# Minibinder variants against a Roadblock/LC7 domain-containing protein

The target is a Roadblock/LC7 domain-containing protein from Nitrososphaerota.

Target sequence: MNNDEICNTLLKTNEAIRFVGVLGRNGDLVSGGHNSGIEQLLTPDEVKMSIHYAAKRWETRRNMSHRVGNAKYSITEYDKVKQISIPLSDSELLLISTDTKTDFNEIIGSVNKILDKNYSL

Starting binder sequence: GVSEEEQQELLDAHKKRTGEAVEEIFEKHPGLSPKYRNQILKLQADSAEFVGSFLKEYAQLSYERLEKFVDMEYRQATADFMEVVAQGELDAAN

This is the structural model for those sequences.
Amino acid sequence: MNNDEICNTLLKTNEAIRFVGVLGRNGDLVSGGHNSGIEQLLTPDEVKMSIHYAAKRWETRRNMSHRVGNAKYSITEYDKVKQISIPLSDSELLLISTDTKTDFNEIIGSVNKILDKNYSL
Amino acid sequence: GVSEEEQQELLDAHKKRTGEAVEEIFEKHPGLSPKYRNQILKLQADSAEFVGSFLKEYAQLSYERLEKFVDMEYRQATADFMEVVAQGELDAAN
């Protein structure tokens, strides 16, 4: 399953997802976007900067992996949203935003199910 | 929106600011190993590439708004440089 298919599947099966995207190493959005049924909180340029810095934060985690092992996911909960980051590969990061009421374990489980069907991790 | 000339002015200013920051870091941290110096140089190049691409993609925004984003990227780039410095100093201490 390619990156576009991963993003589309997550959006179709999880109505709480506000945004799902696959980021390249420099924060470029290579697949995905906002859920069209939910009002956006950020302008496109703000999204671009937010994504850029999410990718940079993850790169720092990669730099520490020789000590503690590979990071499996990261979750930041804000007053209005949760942001979940999950590595797809050495160079690709899945970024998901949900409302605060969504159980992040359900989101992680959905991602793992999709990845187990299509990738060996 | 901003012209291609204005885009180039913002990009050149960013390259100058980050270049001066890198030069200052290398002067203040002469013991930093080539591994970490090269990481800083790569971050510098990546930041310039990001700014150039961002300015082109969002040229319809006002000059003031783009200048603010470029300044934000400058502050983030220098923080990234200092993170590499800290890593290099920690490794040298061990």
């Amino acid at each position: 399953m390619n990156n576009d298919e991963i993003c589309n599947t997550l959006l179709k099966t999880n109505e709480a997802i506000r945004f799902v995207g696959v980021l390249g190493r420099n924060g470029d959005l290579v697949s995905g976007g906002h859920n069209s049924g939910i009002e956006q909180l950020l302008t496109p340029d703000e999204v671009k900067m937010s994504i850029h810095y999410a990718a940079k934060r993850w790169e720092t985690r990669r730099n520490m992996s020789h000590r503690v092992g590979n990071a499996k996911y990261s979750i930041t909960e804000y007053d209005k949203v949760k942001q979940i980051s999950i590595p797809l590969s050495d160079s690709e990061l899945l970024l998901i935003s949900t409302d605060t009421k969504t159980d992040f374990n359900e989101i992680i489980g959905s991602v793992n199910k999709i990845l187990d069907k299509n990738y060996s991790l | 929106g901003v012209s291609e000339e204005e885009q180039q002015e913002l990009l050149d200013a960013h390259k100058k600011r980050t270049g001066e920051a890198v030069e200052e870091i290398f002067e203040k941290h002469p013991g930093l190993s080539p591994k970490y110096r090269n990481q800083i140089l790569k971050l510098q190049a990546d930041s310039a590439e990001f700014v150039g691409s961002f300015l082109k993609e969002y040229a319809q925004l006002s000059y003031e708004r783009l200048e603010k984003f470029v300044d934000m990227e400058y502050r983030q780039a220098t923080a990234d440089f200092m993170e590499v410095v800290a890593q290099g100093e920690l490794d040298a201490a061990n």

All structures and outcomes described here are computed predictions, and none has been checked by measurement.

## The middle of the binder's second and third helices

The first mutant, F50Q, replaces an aromatic ring on the binder's second helix with a polar amide. The starting design has no reliable placement on the target, so no partners can be assigned to its Phe50. In predicted binding, the mutant underperforms the starting design. Its placement is also uncertain, leaving no contacts to explain the loss.

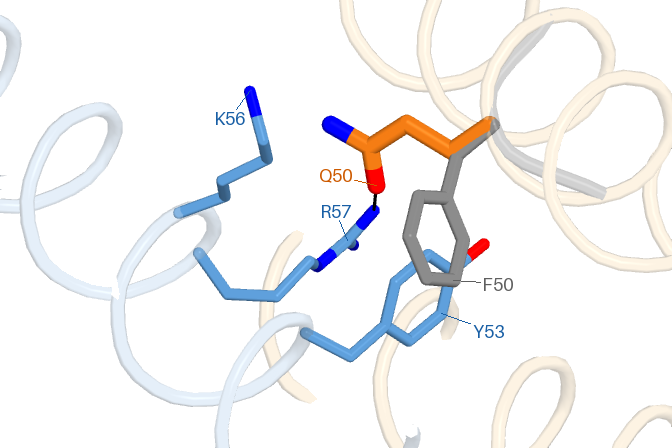
F50Q, with the old binder laid onto the new pose, showing the old side chain in gray, the new one in orange and target Tyr53, Lys56 and Arg57 in blue. Here and below, any dashes link polar atoms that lie close in one sampled model; the description keeps to bonds found in a majority of the models.

F54R puts a positive charge one turn further along, in place of binder Phe54, whose partners are likewise unknown. The prediction here is a probable loss in affinity. The model still cannot settle on how the binder sits, so the cause remains open, and the starting sequence stays as the working design.

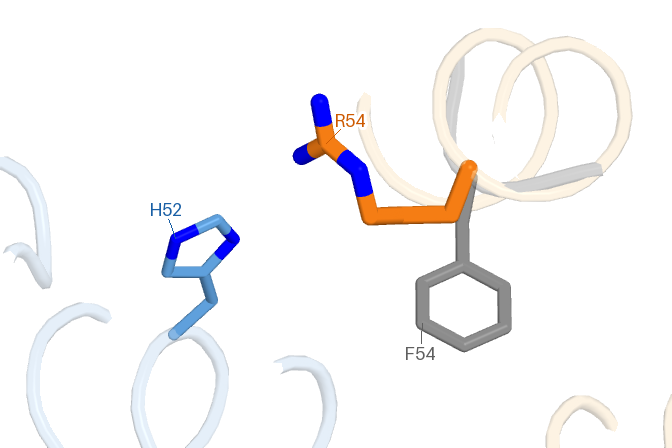
F54R near target His52, with the old binder laid onto the new pose.

D80I exchanges Asp80, an acid on the binder's third helix with no assignable contacts, for a branched hydrocarbon. This mutant is predicted to bind the target far better. The binder now takes a definite position, with its Ile80 against target Tyr53, Lys56 and Arg57. Although two of these are positively charged, their long aliphatic stems and the tyrosine ring probably form a surface that suits a nonpolar group better than a carboxylate, which is costly to strip of water. D80I enters the working design.

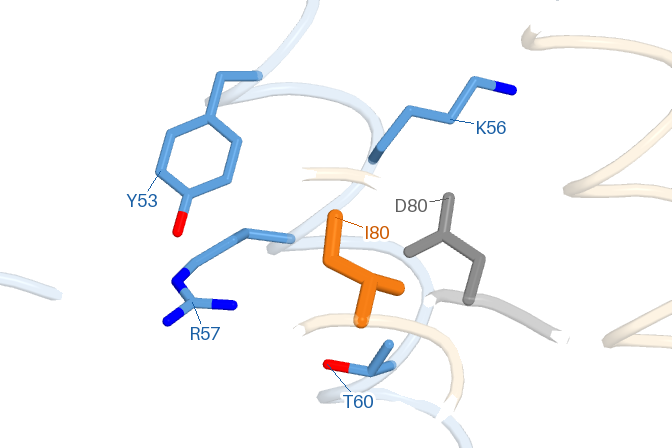
D80I beside target Tyr53, Lys56, Arg57 and Thr60.

F54L shrinks binder Phe54, which now rests against target Asp45, Lys48 and Met49. The model suggests that the edit hinders recognition of the target. Leucine keeps the latter two partners but misses Asp45, and binder Phe69, Ile80 and Glu83 each lose a contact. With arginine also unfavorable here, the broad ring seems to help seat the helix. The binder keeps Phe54.

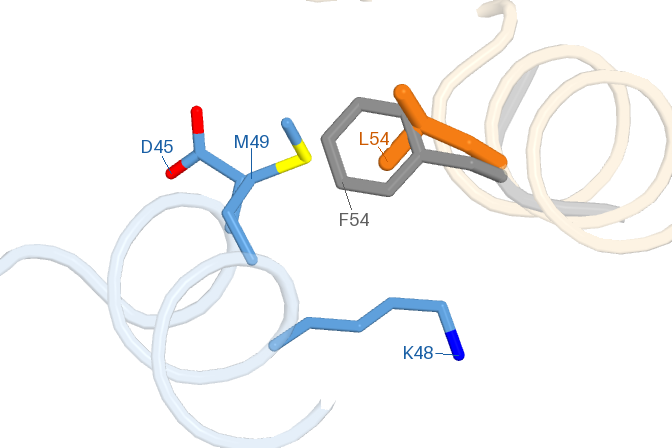
F54L beside target Asp45, Lys48 and Met49.

The next mutant pairs Q76M with E83D on the third helix. Binder Gln76 lies against target Tyr53, while binder Glu83 forms a salt bridge with target Arg57 and a hydrogen bond to target Thr60. The pair's modelled binding falls short of the working design's. Methionine still meets the tyrosine and aspartate keeps the salt bridge, but the bond to Thr60 disappears, as does the packing of binder Ile80 against target Tyr53. The shorter acid may lack reach, though this mutant cannot separate the two edits. Neither is kept.

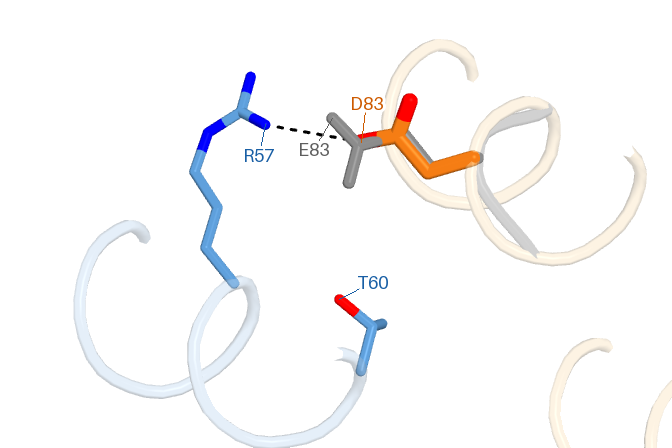
E83D beside target Arg57 and Thr60.

## Aromatic side chains and the outer turns

Y58A removes the ring of Tyr58, late in the binder's second helix. That tyrosine lies against target Pro44, Asp45 and Lys48 and hydrogen-bonds to the Pro44 backbone. The expected result is a large loss in affinity. Alanine makes no lasting contact, and nearby binder Phe54, Leu61 and Arg65 each give up an interaction. The tyrosine probably anchors this end of the interface, although the roles of its ring and hydroxyl cannot be told apart. It stays in the working design.

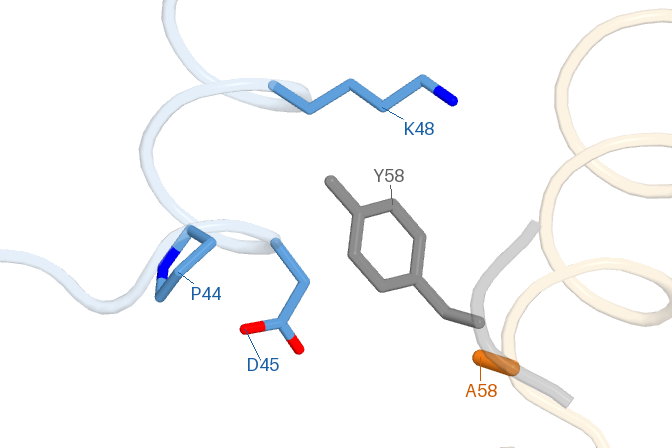
Y58A beside target Pro44, Asp45 and Lys48.

E89I changes binder Glu89, a third-helix residue with no stable partner on the target. The mutant is predicted to bind about as well as the working design. Isoleucine does not engage the target either, which likely explains the indifference, even though the salt bridge from binder Glu83 to target Arg57 drops out. The edit is left out.

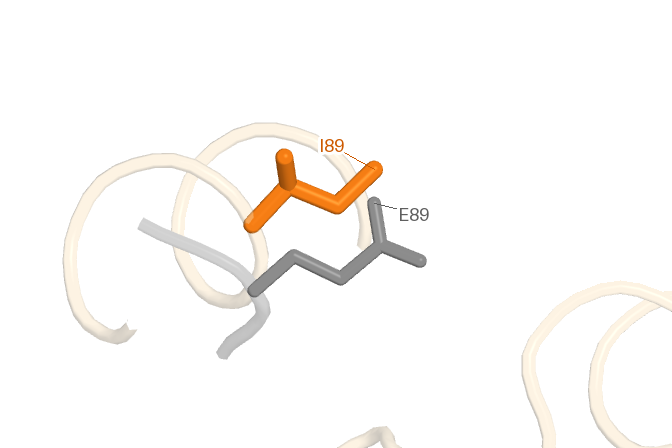
E89I, with no target residue close enough to be drawn.

F50Y adds a hydroxyl to binder Phe50, whose ring sits among target Lys48, Met49 and His52. The model indicates that this severely hinders recognition. The tyrosine loses Lys48, binder Arg65 loses its salt bridge to target Glu46, and binder Ile80 parts from target Tyr53. The site may have little room for a polar group, which would also fit the earlier glutamine result. Phenylalanine is retained.

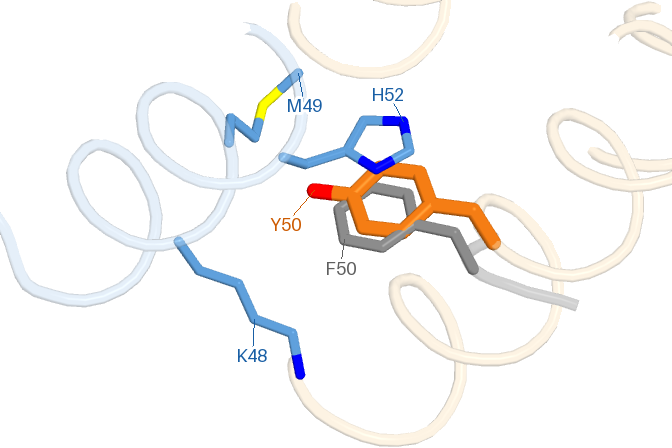
F50Y beside target Lys48, Met49 and His52.

Y36I replaces Tyr36, which leans on target Asn63 from early in the binder's second helix. Computed binding falls far below that of the working design. Isoleucine finds no steady partner, and binder Lys35 and Gln39 both lose hydrogen bonds to Asn63. Lost reach may contribute, or the β-branched side chain may unsettle this stretch of helix. The tyrosine stays.

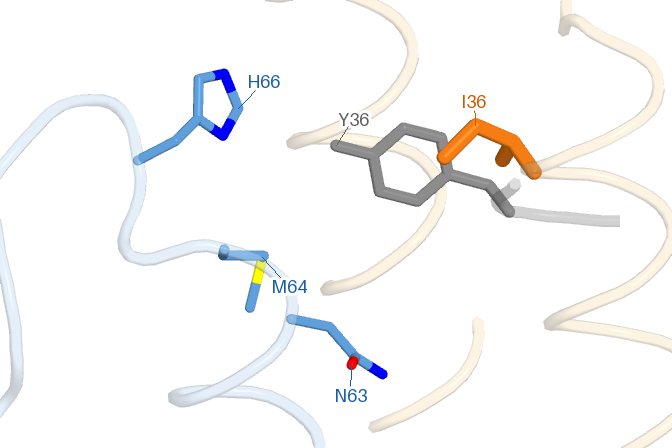
Y36I near target Asn63, Met64 and His66.

## Around target Tyr53 and along the rim

E73S shortens Glu73 on the binder's third helix, where it touches target Met49 and hydrogen-bonds to target His52. The prediction reads as a probable gain in affinity. Serine engages target Tyr53 instead, through packing and both side-chain and backbone hydrogen bonds. Binder Ser47 and Phe50 also gain contacts with that tyrosine, and binder Gln76 bonds to target Arg57, while a few contacts farther out are lost. A small polar residue plausibly lets the target's ring settle between the two binder helices. E73S joins D80I in the working design.

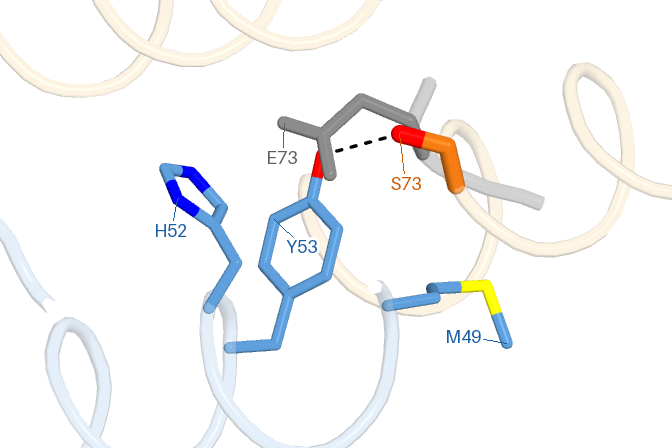
E73S beside target Met49, His52 and Tyr53.

E23K and Q39T come together. Binder Glu23, on the first helix, has no regular contact with the target, and binder Gln39, on the second, hydrogen-bonds to target Asn63. The mutant is expected to bind about equally well. Lysine stays clear of the target, and threonine only grazes target Thr60 and Asn63. The glutamine's bond therefore looks dispensable, unless the two edits offset each other. Neither is carried forward.

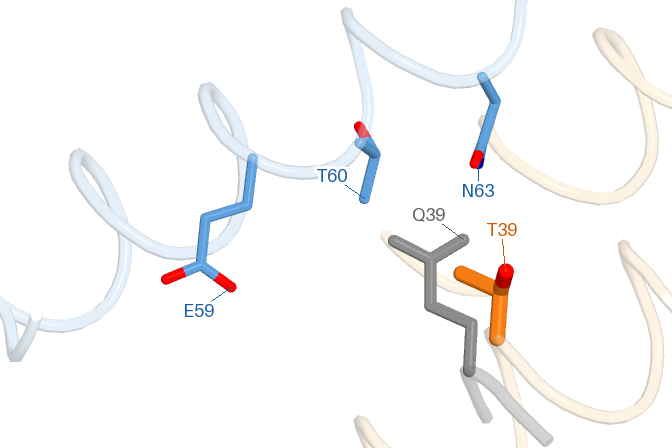
Q39T beside target Glu59, Thr60 and Asn63.

L90Y enlarges binder Leu90, which meets target Met64 near the end of the third helix. The model suggests that recognition is essentially unaffected. Tyrosine does not hold that contact, while binder Glu83 trades packing against target Arg57 for a hydrogen bond to target Thr60. This outlying position probably contributes little, and the leucine remains.

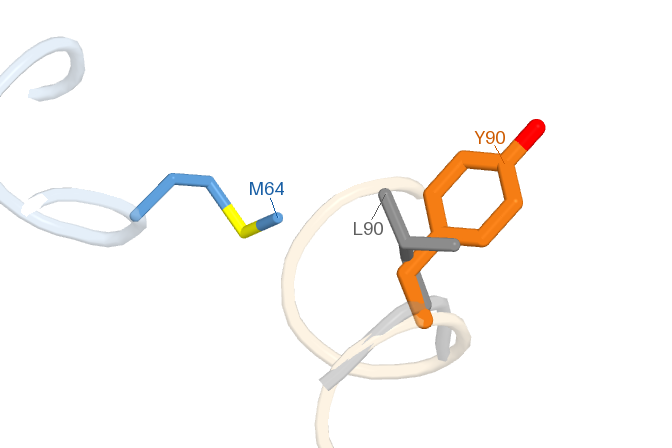
L90Y near target Met64.

A77V adds two methyl groups to binder Ala77, a third-helix neighbor of target Tyr53. The mutant's predicted binding parallels the working design's. Valine still touches the ring, but binder Ile80 no longer does, and binder Ser73 loses its backbone hydrogen bond there. The extra bulk appears to redistribute contacts without a net benefit, so alanine is kept.

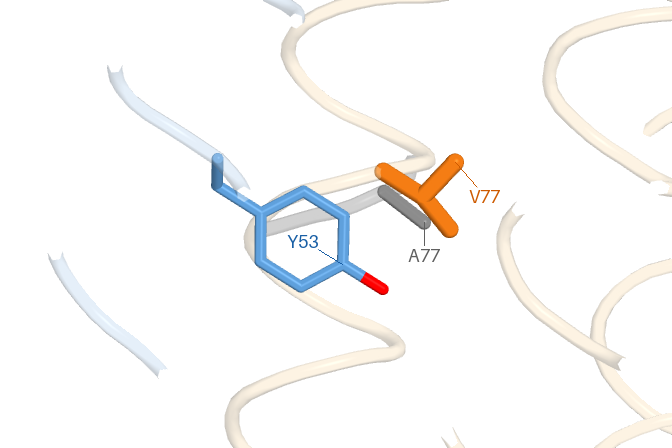
A77V beside target Tyr53.

N94S alters the binder's C-terminal Asn94, which only brushes target Arg67. There is probably no real difference in modelled affinity. Serine makes the same marginal contact, as might be expected at a loose chain end, and several distant contacts shift with no evident link to the edit. It is not adopted.

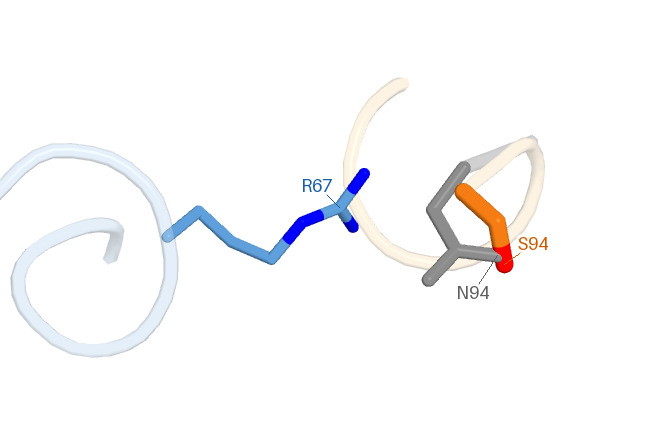
N94S near target Arg67.

## Along the length of the helical face

F69L and Q87N sit toward opposite ends of the third helix. Binder Phe69 rests on target Met49, while binder Gln87 lies against target Thr60 and Asn63, hydrogen-bonding to Asn63 and to the Thr60 backbone. This mutant is predicted to bind the target better. Leucine lies against target Asp45 and Glu46, and asparagine keeps the backbone bond while meeting target Met64.

The second helix adjusts too: binder Lys42 gains a salt bridge with target Glu59, and binder Asp46 a hydrogen bond to target His52. Several contacts with target Asn63 vanish, including that of binder Tyr36, so that contact alone may not explain the Y36I result. The smaller side chains may let the helices fit the target more closely, but neither edit can be credited separately. Both enter the working design.

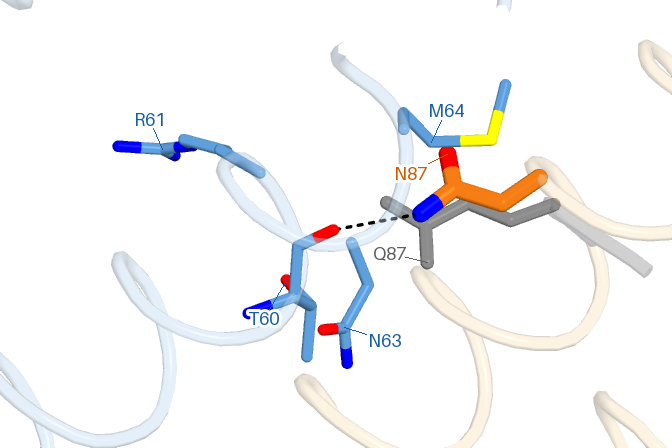
Q87N beside target Thr60, Arg61, Asn63 and Met64.

L43A trims binder Leu43, which touches target Lys56 from the second helix. According to the model, recognition hardly changes. Alanine is out of steady reach, and binder Asp46 loses its bond to target His52 and approaches the like-charged target Glu59. These contacts do not explain why the edit is tolerated. Leucine is retained.

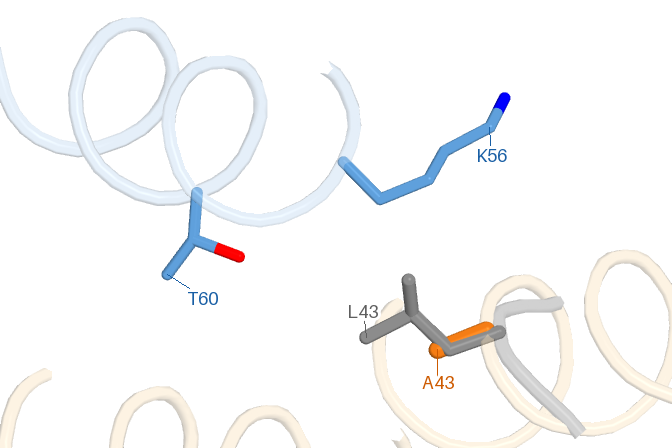
L43A near target Lys56 and Thr60.

Q76W installs a large indole in place of binder Gln76, which lies against target Tyr53. Computed binding is on a par with the working design's. Tryptophan spreads across target Met49, Ser50 and Tyr53, and binder Gln39 regains its bond to target Asn63, but the salt bridge from binder Lys42 to target Glu59 is lost. Covering more surface here seems to add little, and the edit is set aside.

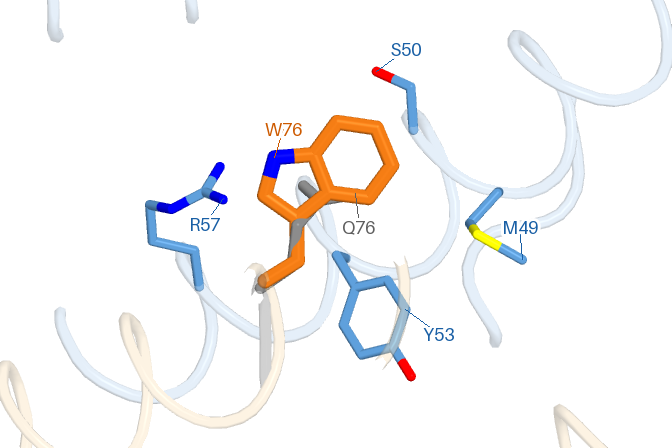
Q76W beside target Met49, Ser50, Tyr53 and Arg57.

Q76M, now on its own, swaps the same glutamine beside target Tyr53 for a flexible nonpolar chain. The likely reading is no real change in predicted affinity. Methionine touches target Ser50 and Tyr53 and leaves other contacts as they are. This points to E83D as the cause of the earlier pair's loss, although the working design has changed in between. Glutamine stays.

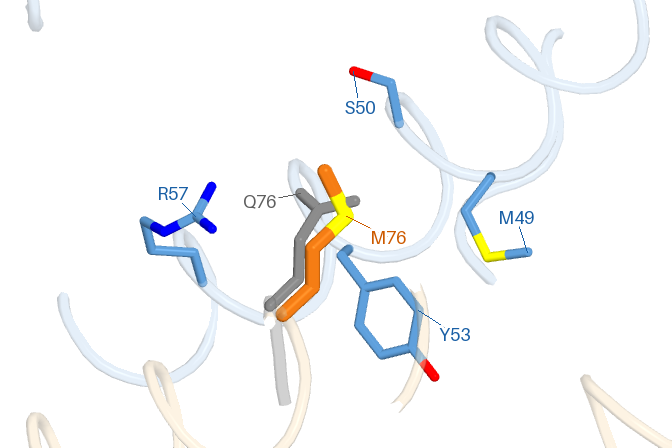
Q76M beside target Met49, Ser50, Tyr53 and Arg57.

## The interface as a whole

The best design of the series carries F69L, E73S, D80I and Q87N. It has a confidently modelled interface and is predicted to bind far better than the starting design.

Final binder sequence: GVSEEEQQELLDAHKKRTGEAVEEIFEKHPGLSPKYRNQILKLQADSAEFVGSFLKEYAQLSYERLEKLVDMSYRQATAIFMEVVANGELDAAN

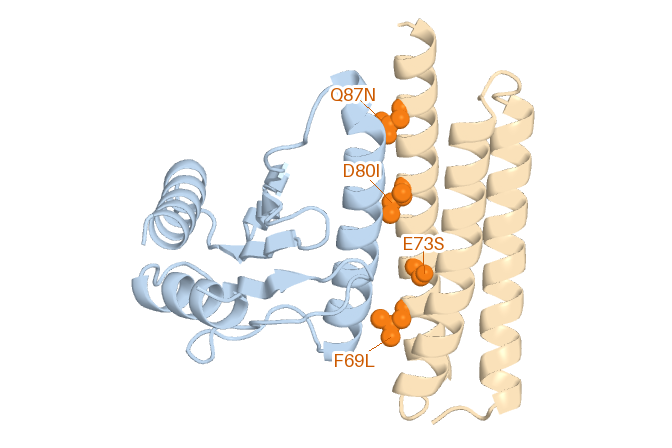
The whole final complex, with the target in pale blue, the binder in pale orange and the side chains that differ from the start as orange spheres.

The predictions favor a binder that closes around target Tyr53. The clearest preference is for nonpolar isoleucine over aspartate at binder position 80, despite the positive charges of target Lys56 and Arg57. A small hydrogen-bonding serine is preferred to glutamate at position 73, and binder Ser47, Phe50, Gln76 and Ala77 complete the ring's surroundings.

Along the binder's second helix, the model favors phenylalanine at positions 50 and 54 and tyrosine at 58, covering the target from Asp45 to Tyr53, as well as tyrosine at 36. On the third helix, it favors Leu69 and Asn87 as a pair. Complementary charges border this face: binder Lys42 and Arg65 meet target acids, while binder Asp46, Glu57, Glu83 and Asp91 meet target lysines and arginines. None of these charged positions is tested alone.

The changes to avoid, by these predictions, are polar groups at binder position 50, loss of the rings at 36, 54 or 58, and probably a shorter acid at 83. Extra bulk at 76, 77 or 90 brings no predicted gain, and neither do the edits tried at 23, 39, 43, 89 and 94.